# Nanobody design against a bacterial toxin

Target toxin: MSKKYFLTRKAAIDFENIIKYTLEEWGLNQVSIYQNQLKNRLNAIVTFPDLGRKHPKLTTDIYYVSEGKHYIFYRQCDDGIEILRFLHHQMDIIKHISDEL

Starting nanobody, numbered sequentially along the chain: QVQLQESGGGLVQPGGSLTLSCAASGYDISTYNFGWFRQAPGKENEGVAAIYANGGRTTYADSVKGRFTISRDNAKDTVYLRMNSLKPEDTAIYYCASVDPDSDDSSDLDYWGQGTQVTVSS

Modelled complex:
């Protein structure tokens, strides 16, 4: 049985907002491209989750990587990889992650 | 500014061998984690092997354990994937990717290469 990733409620909202913004600004073709890029990064995380970076001000079980304009924050769970947030690179990481800690 | 370029793919018969190379430019690879990933037609991207900066630890997907070996040559800024006992299900575009585990900047340091095709056909 292969490992999977799971989005938290906040991560799912983050993803939906990225798709909505991309559609409004760039159209359906760019949505397809960027959605695939993000999903490819998620699949990479599932296979080798400890390739990612740690943030010095977050707990030791939280990792992150980047794809395009967004950071993807995640942690390992017994059943797979939990995706915590998709945060744009310009956002304050600590402010927007604090509710997940 | 950072670029990854894969090479070494090609057509090979089942049971054959290939060695892929991932040449990095624009940075010193000794502190980076690297992974090889692949995407077959109609399938999602999947991880194949990883090599970590800290201690040179390696790990492999179950489907390639015992057949594939990841290695790095920091003097040449190159990461390798030696593939033995190739099977048709190994047919895919192979990508290398790097992550700087120690970056604390907001800049994007996570990079993908352009890919190299491996085709295993009888």
């Amino acid at each position: 049985m292969s490992k999977k990733y799971f989005l938290t409620r906040k991560a799912a909202i983050d993803f939906e907002n990225i798709i909505k913004y991309t559609l409004e600004e760039w159209g359906l073709n760019q949505v397809s491209i960027y959605q695939n890029q993000l999903k490819n990064r998620l699949n990479a995380i599932v296979t080798f989750p400890d390739l990612g970076r740690k943030h010095p001000k977050l707990t030791t079980d939280i990792y992150y990587v980047s794809e395009g304009k967004h950071y993807i924050f995640y942690r390992q769970c017994d059943d797979g990889i939990e995706i915590l947030r998709f945060l744009h690179h310009q956002m304050d990481i600590i402010k927007h992650i604090s509710d997940e800690l | 500014q950072v670029q990854l370029q894969e090479s070494g793919g090609g057509l090979v018969q089942p049971g054959g061998s290939l060695t892929l190379s991932c040449a990095a430019s624009g940075y010193d690879i000794s502190t980076y984690n690297f992974g090889w990933f692949r995407q077959a037609p109609g399938k999602e991207n999947e991880g194949v092997a990883a090599i970590y900066a800290n201690g040179g630890r390696t790990t492999y997907a179950d489907s390639v354990k015992g057949r594939f070996t990841i290695s790095r040559d920091n003097a040449k800024d190159t990461v390798y994937l030696r593939m033995n006992s190739l099977k048709p299900e190994d047919t895919a575009i192979y990508y290398c990717a790097s992550v700087d585990p120690d970056s604390d900047d907001s800049s994007d340091l996570d990079y993908w290469g352009q890919g190299t095709q491996v085709t295993v056909s009888s």

All structures and binding effects described here were computed, and none was measured.

## N33W and A50V

With N33W in CDR1 and A50V in CDR2, the variant ranked far below the starting design, which remained the template. The nanobody's N33 had hydrogen bonded to the backbone of toxin L51 and rested against that residue, while its A50 lay against toxin F48 and L51. The variant could not be placed reliably on the toxin. Larger side chains may have crowded this patch, though either mutation could have been responsible.

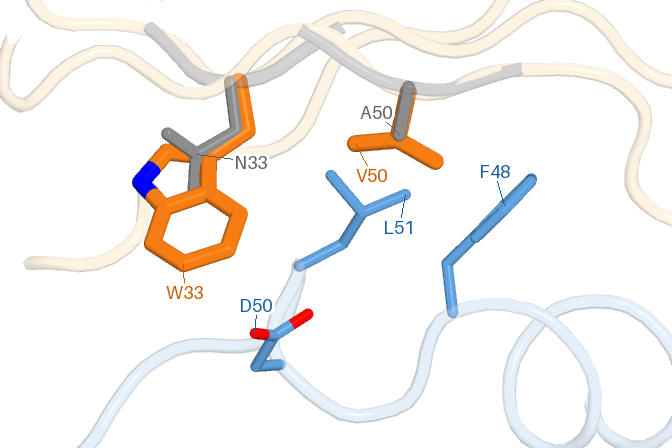
N33W and A50V overlaid on the template's pose near toxin F48, D50 and L51, with old side chains gray, new ones orange and toxin residues blue. The close-ups each come from a single predicted structure, whose polar contacts are dashed; a bond that most other predictions lack is treated as absent in the text.

## V99F and S103P

The CDR3 mutations V99F and S103P gave a better predicted binder. V99 had contacted toxin L51 and G52; F99 kept L51 and reached toxin V65, plausibly bridging these hydrophobic side chains with its ring. S103 had only grazed toxin R53 and Y64, whereas P103 settled against toxin P56. Although the nanobody's F37 lost contact with L51 and its D110 stopped packing against V65, this variant became the template.

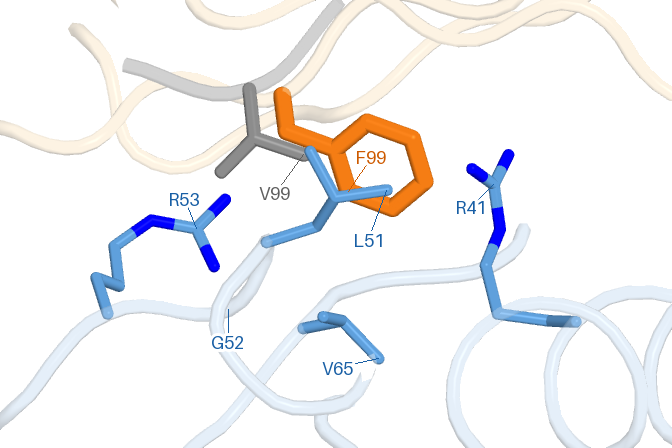
V99F among toxin L51, G52 and V65.

## T59L and P103L

Combining T59L in CDR2 with P103L in CDR3 was predicted to destabilize the complex, and the template was kept. L59 lay against toxin F48 just as threonine had. L103 exchanged proline's contact with toxin P56 for contacts with toxin H55 and Y64. Losing proline may have loosened the loop, but the contacts offered no clear explanation.

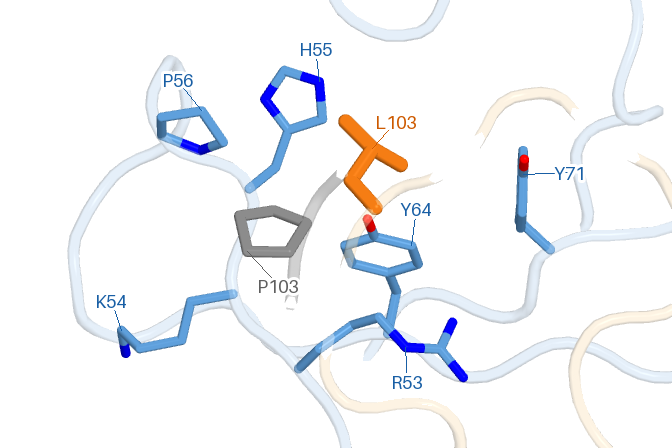
P103L near toxin H55, P56 and Y64.

## N54R, G55D and P101Q

A variant carrying N54R and G55D in CDR2 and P101Q in CDR3 was expected to be a stronger binder and became the template. Neither CDR2 position touched the toxin consistently, before or after. P101 had scarcely reached toxin R53, but Q101 lay against it and hydrogen bonded to the backbone of toxin L51 and G52.

A glutamine amide can donate hydrogen bonds to exposed carbonyls, which proline cannot, so P101Q was the likeliest contributor, although it was not tested alone. The nanobody's D108 also came to rest against R53, while its P103 left toxin P56.

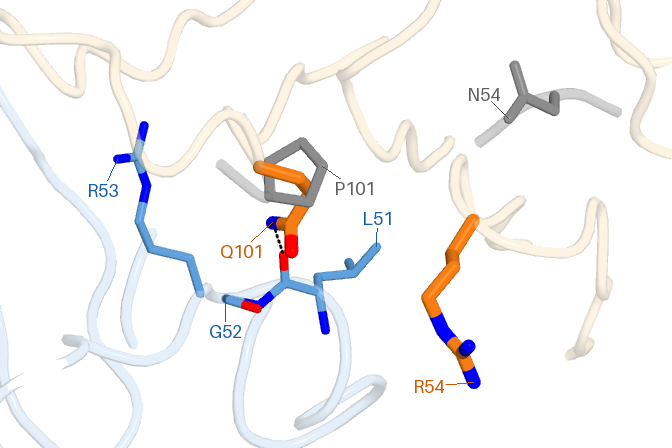
P101Q and N54R, with toxin L51, G52 and R53.

## D105S, L109F and D110W

Together, D105S, L109F and D110W in CDR3 produced a much poorer predicted binder, and none was retained. D105 had made no lasting contact, and L109 had only brushed toxin S66, G68 and H89. D110, however, had hydrogen bonded to S66, on a toxin strand. No dependable binding pose emerged. Placing a bulky indole at this polar site was a plausible cause.

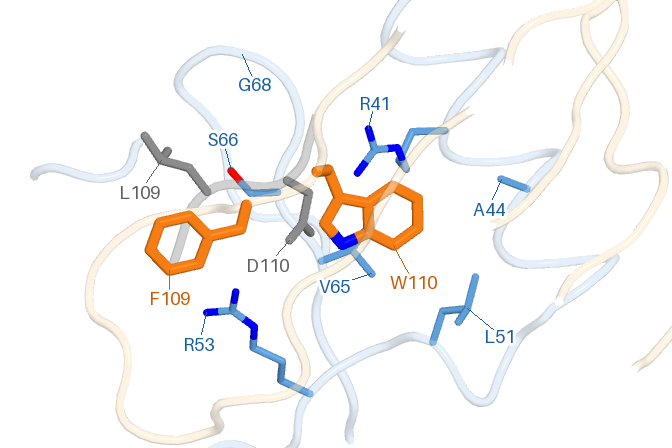
D110W and L109F near toxin R53, V65, S66 and G68.

## N33L and D102W

N33L in CDR1, paired with D102W in CDR3, ranked far below the template and was dropped. The variant's placement on the toxin was uncertain. Leucine is close to asparagine in size but cannot reproduce the hydrogen bond from N33 to the backbone of toxin L51. D102 had been only marginally in contact with toxin R53. Since both replacements of N33 removed its amide, lost hydrogen bonding may have mattered more than bulk.

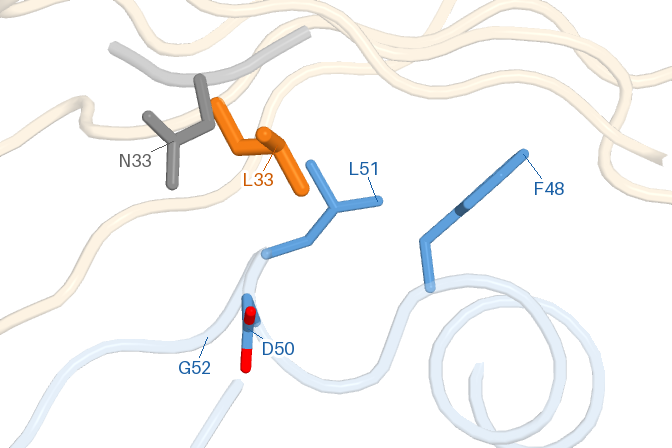
N33L overlaid on the template's pose beside toxin D50, L51 and G52.

## D102V and D108N

The CDR3 pair D102V and D108N left predicted binding essentially unchanged, so the template stayed. Position 102 skimmed toxin R53 with either side chain. D108 had formed a salt bridge with R53; neutral N108 lost it but lay against R53 and toxin Y71, hydrogen bonded to toxin Y64, and bonded to toxin S66 through its own backbone. The nanobody's Q101 no longer rested on R53. Gains and losses may have cancelled out.

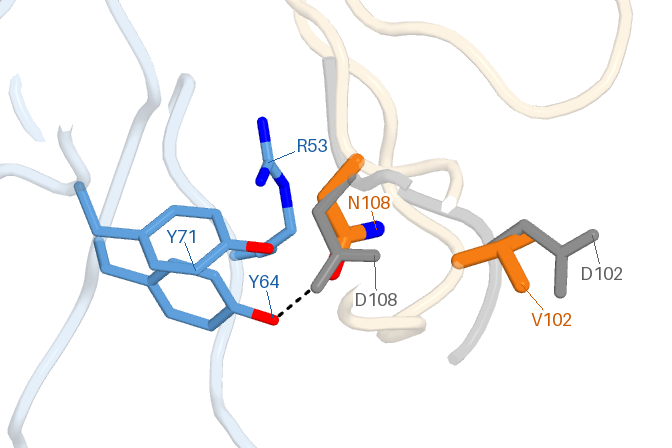
D108N and D102V with toxin R53, Y64 and Y71.

## R57Y and Y111E

Introducing R57Y in CDR2 and Y111E in CDR3 was predicted to destabilize the complex greatly, and both were discarded. R57 had formed a salt bridge with toxin D50, whereas uncharged Y57 found no steady partner. E111, like the tyrosine before it, hardly touched toxin R41. The nanobody's Q101 and D108 also stopped packing against toxin R53, and its D110 lost a backbone hydrogen bond to toxin S66. The missing charge pair probably contributed, but changes in CDR3 may have too.

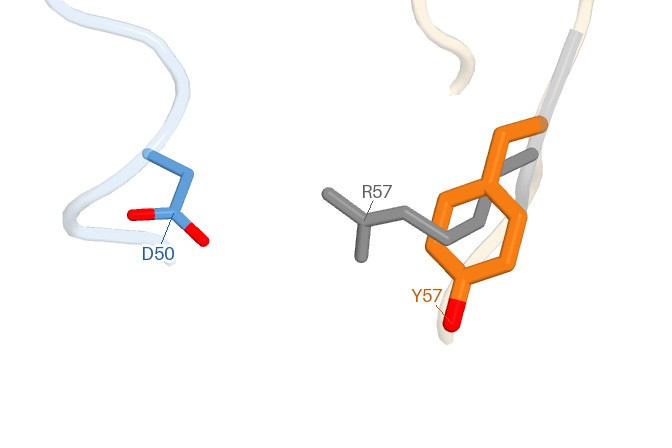
R57Y and toxin D50.

## F99W and Y111V

With F99W and Y111V in CDR3, the nanobody was expected to be a much weaker binder, leaving the template in place. In the template, F99 lay against toxin R41, L51 and V65; W99 kept only the hydrophobic partners. Position 111 stayed at the fringe of R41. The nanobody's Q101 and D108 lost their packing against toxin R53, and the D108 salt bridge disappeared. An indole may have been too large for a space that suited phenylalanine, or Y111 may have supported the loop.

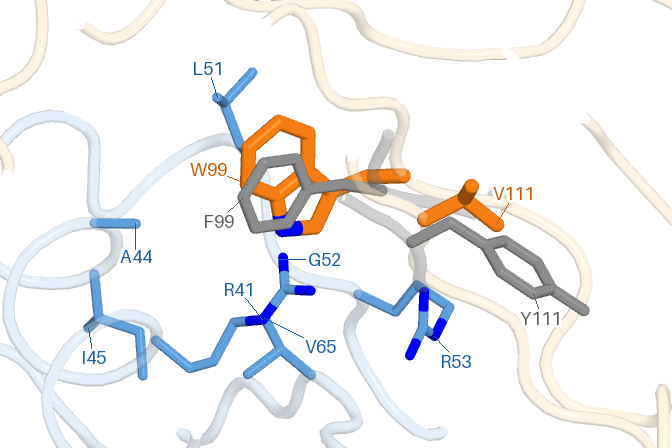
F99W and Y111V near toxin R41, L51, R53 and V65.

## S98N and Q101R

The variant with S98N and Q101R in CDR3 ranked lower and was not kept. S98 had barely reached toxin R41, while N98 hydrogen bonded to it through its backbone, and the nanobody's F99 gained contact with toxin A44. R101, however, lost glutamine's hydrogen bonds to the backbone of toxin L51 and G52 and only grazed toxin R53 and S66. The nanobody's D108 also lost its pairing with R53, and its D110 a backbone bond to S66. A long, positive side chain was probably ill suited to a site beside R53.

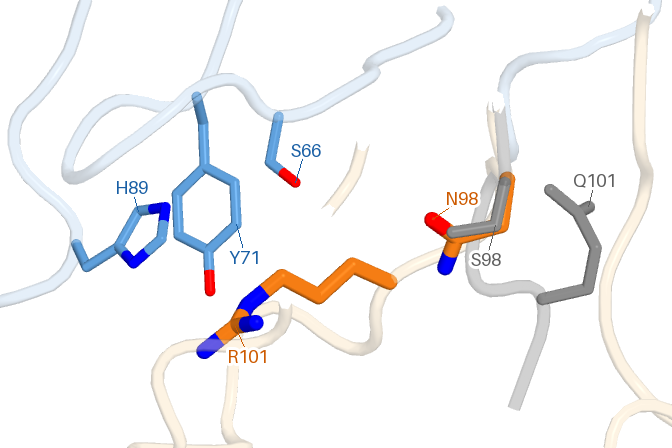
Q101R and S98N with toxin S66, Y71 and H89, the template overlaid on the variant's pose.

## Y52I and Q101L

Y52I in CDR2 and Q101L in CDR3 made a far poorer predicted binder, so the template was unchanged. Y52 had covered toxin D50 and L51, and Q101 had hydrogen bonded to the adjoining toxin backbone. The variant had no well-defined pose. Isoleucine lacks tyrosine's broad ring and leucine lacks glutamine's amide, so either could have weakened the hold on this stretch.

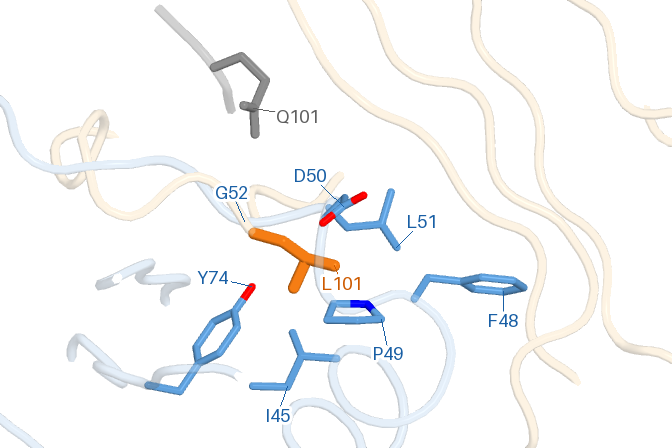
Q101L overlaid on the template's pose near toxin D50, L51 and G52.

## D100E and D102Y

The CDR3 mutations D100E and D102Y were predicted to stabilize the complex and were carried into a new template. E100 kept aspartate's backbone hydrogen bond to toxin R53 but not its salt bridge. D102 had brushed R53, whereas Y102 made no consistent toxin contact. The nanobody's P103 now lay against R53 in place of its Q101 and D108. These contacts did not explain the gain, which may have come from a change in loop shape.

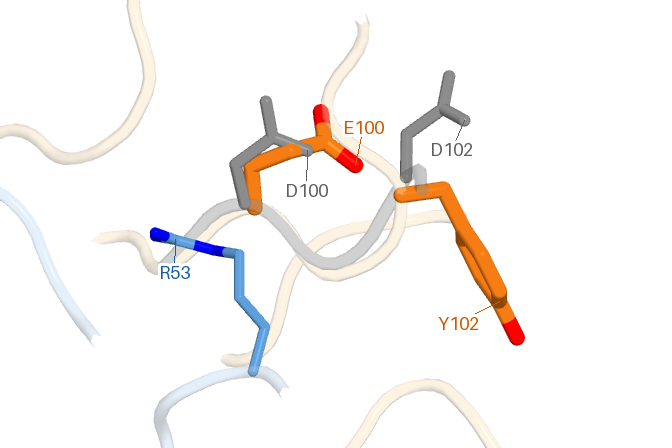
D100E and D102Y with toxin R53.

## F34G and D110E

Pairing F34G in CDR1 with D110E in CDR3 gave a variant expected to be a much weaker binder, which was set aside. D110 had formed a salt bridge with toxin R53 and hydrogen bonds with the side chain and backbone of toxin S66. The longer E110 lay against toxin V65 and S66, but of those polar contacts kept only a bond to the S66 backbone, suggesting that charge alone was insufficient.

Position 34 hardly touched toxin L51 in either form. Yet neighboring N33 lost its hydrogen bonds to the backbone of toxin D50 and L51, so glycine may have unsettled CDR1. In the nanobody framework, F37 shifted from toxin F48 to L51.

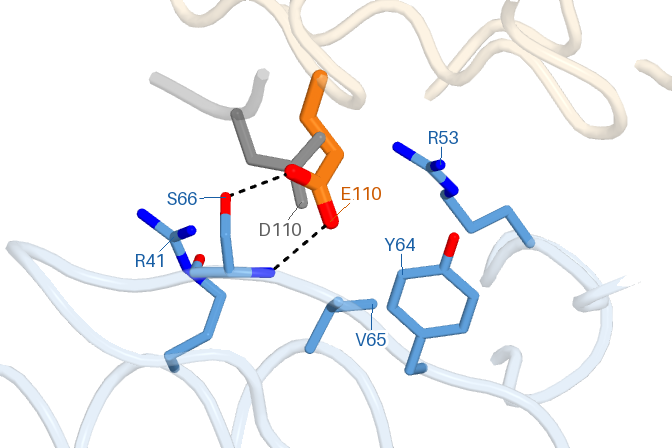
D110E near toxin R53, V65 and S66.

## T59I and D110N

T59I in CDR2 together with D110N in CDR3 ranked far lower, and the template was retained. I59 preserved threonine's contact with toxin F48. N110, similar to aspartate in shape but neutral, lost toxin R53 and S66 altogether, pointing to a need for the charge.

The nanobody also shifted on the toxin. It gained contacts with toxin R41, A44 and T47, but lost the salt bridge between its R57 and toxin D50, along with hydrogen bonds from its N33 and Q101 to the toxin backbone.

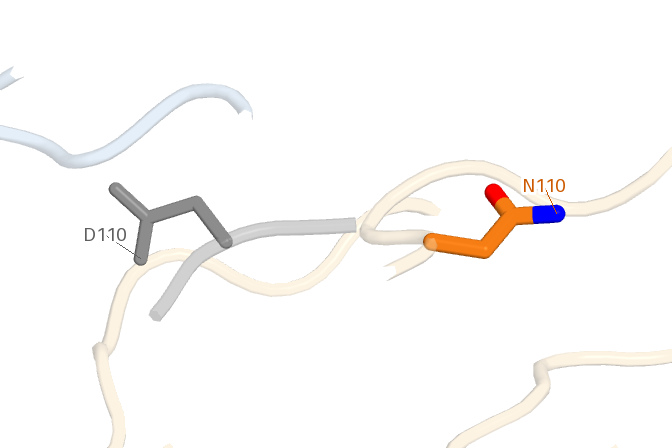
D110N, with the template overlaid on the variant's pose and no toxin residue near enough to draw.

## Y52I, E100R and Y111F

Combining Y52I in CDR2 with E100R and Y111F in CDR3 was predicted to destabilize the complex severely, and the template stood. No reliable pose was found. Y52I again removed the ring that had covered toxin D50 and L51. E100 had hydrogen bonded through its backbone to toxin R53, which could have repelled an arginine there. Y111 had only skirted toxin R41. The individual effects could not be separated.

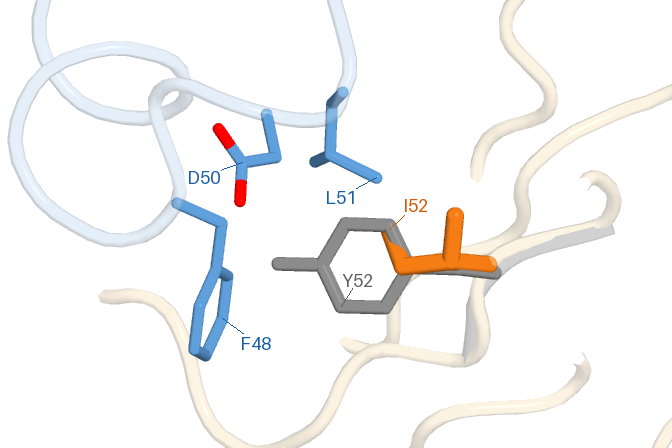
Y52I beside toxin F48, D50 and L51.

## P103L and D110L

The CDR3 variant with P103L and D110L was a much poorer predicted binder and was not adopted. Its position on the toxin could not be modelled with confidence. P103 had rested on toxin R53, while D110 had paired with that arginine and hydrogen bonded to toxin S66. A leucine side chain offers neither charge nor hydrogen bonding, so D110L probably added to any cost of losing the proline.

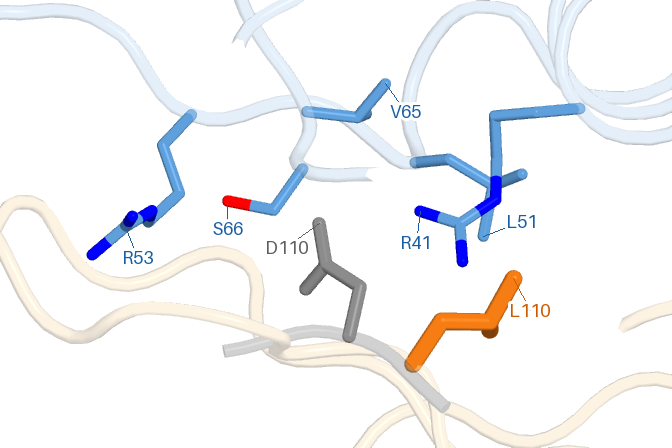
D110L near toxin R53, V65 and S66.

## P103M, L109A and Y111I

With P103M, L109A and Y111I in CDR3, the variant ranked below the template, which was kept. M103 only brushed toxin R53, H55 and Y64, where proline had sat firmly against R53. A109 lost leucine's faint contact with R53 and toxin S66, and position 111 remained peripheral to toxin R41. Backbone hydrogen bonding also suffered, between the nanobody's N33 and toxin D50 and between its D110 and S66. These residues may have mattered mainly by shaping CDR3.

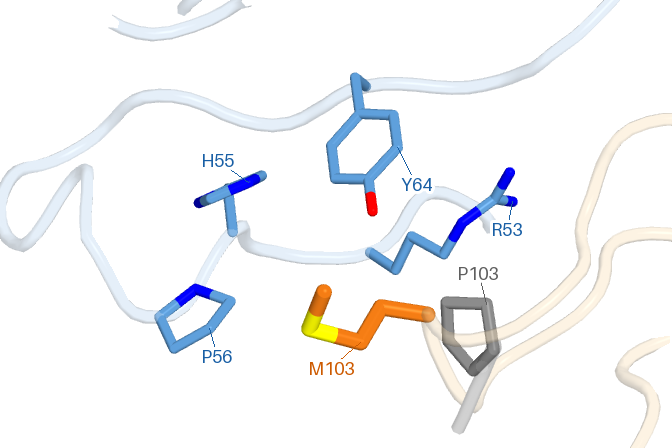
P103M near toxin R53, H55, P56 and Y64.

## The resulting design

The best design was the template formed by adding D100E and D102Y, and it also carried N54R, G55D, V99F, P101Q and S103P. It ranked far above the starting nanobody, and its interface was predicted with confidence.

Final sequence: QVQLQESGGGLVQPGGSLTLSCAASGYDISTYNFGWFRQAPGKENEGVAAIYARDGRTTYADSVKGRFTISRDNAKDTVYLRMNSLKPEDTAIYYCASFEQYPDDSSDLDYWGQGTQVTVSS

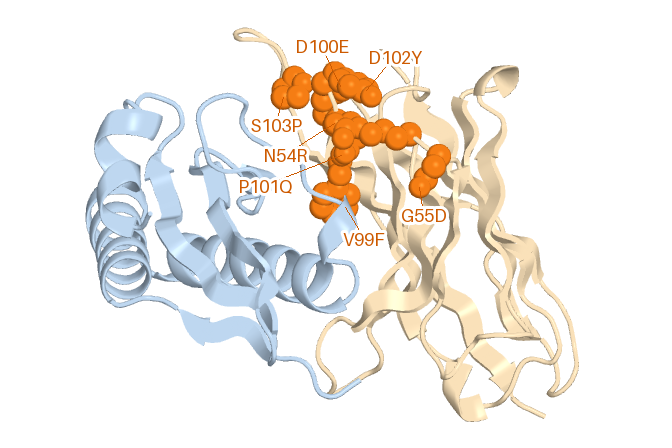
The final complex, with the toxin pale blue, the nanobody pale orange and side chains that differ from the start as orange spheres.

## What the predictions favored

Because mutations were always combined, preferences at single positions remained inferences. The predictions favored covering the toxin's hydrophobic A44, F48, L51 and V65 with the nanobody's F37, A50, Y52, T59 and F99. Phenylalanine appeared to be the best size tried at position 99. Around that patch they favored the nanobody amides N33 and Q101 against the toxin backbone at D50 and L51, and a positive R57 opposite D50.

On the CDR3 side, they favored a short, acidic D110 engaging toxin R53 and S66, with the E100 backbone and P103 also meeting R53. Nanobody framework residues E44, N45 and W112, which were never varied, contacted toxin N40, R41, N43 and E67.

The predictions disfavored every tested replacement of the nanobody's D110, hydrophobic substitutes for its N33 or Q101, loss of the Y52 ring, and arginine at positions 100 or 101 near toxin R53. Variants that replaced its T59, P103, L109 or Y111 also ranked lower, so even a slight contact did not mark a position as free to change.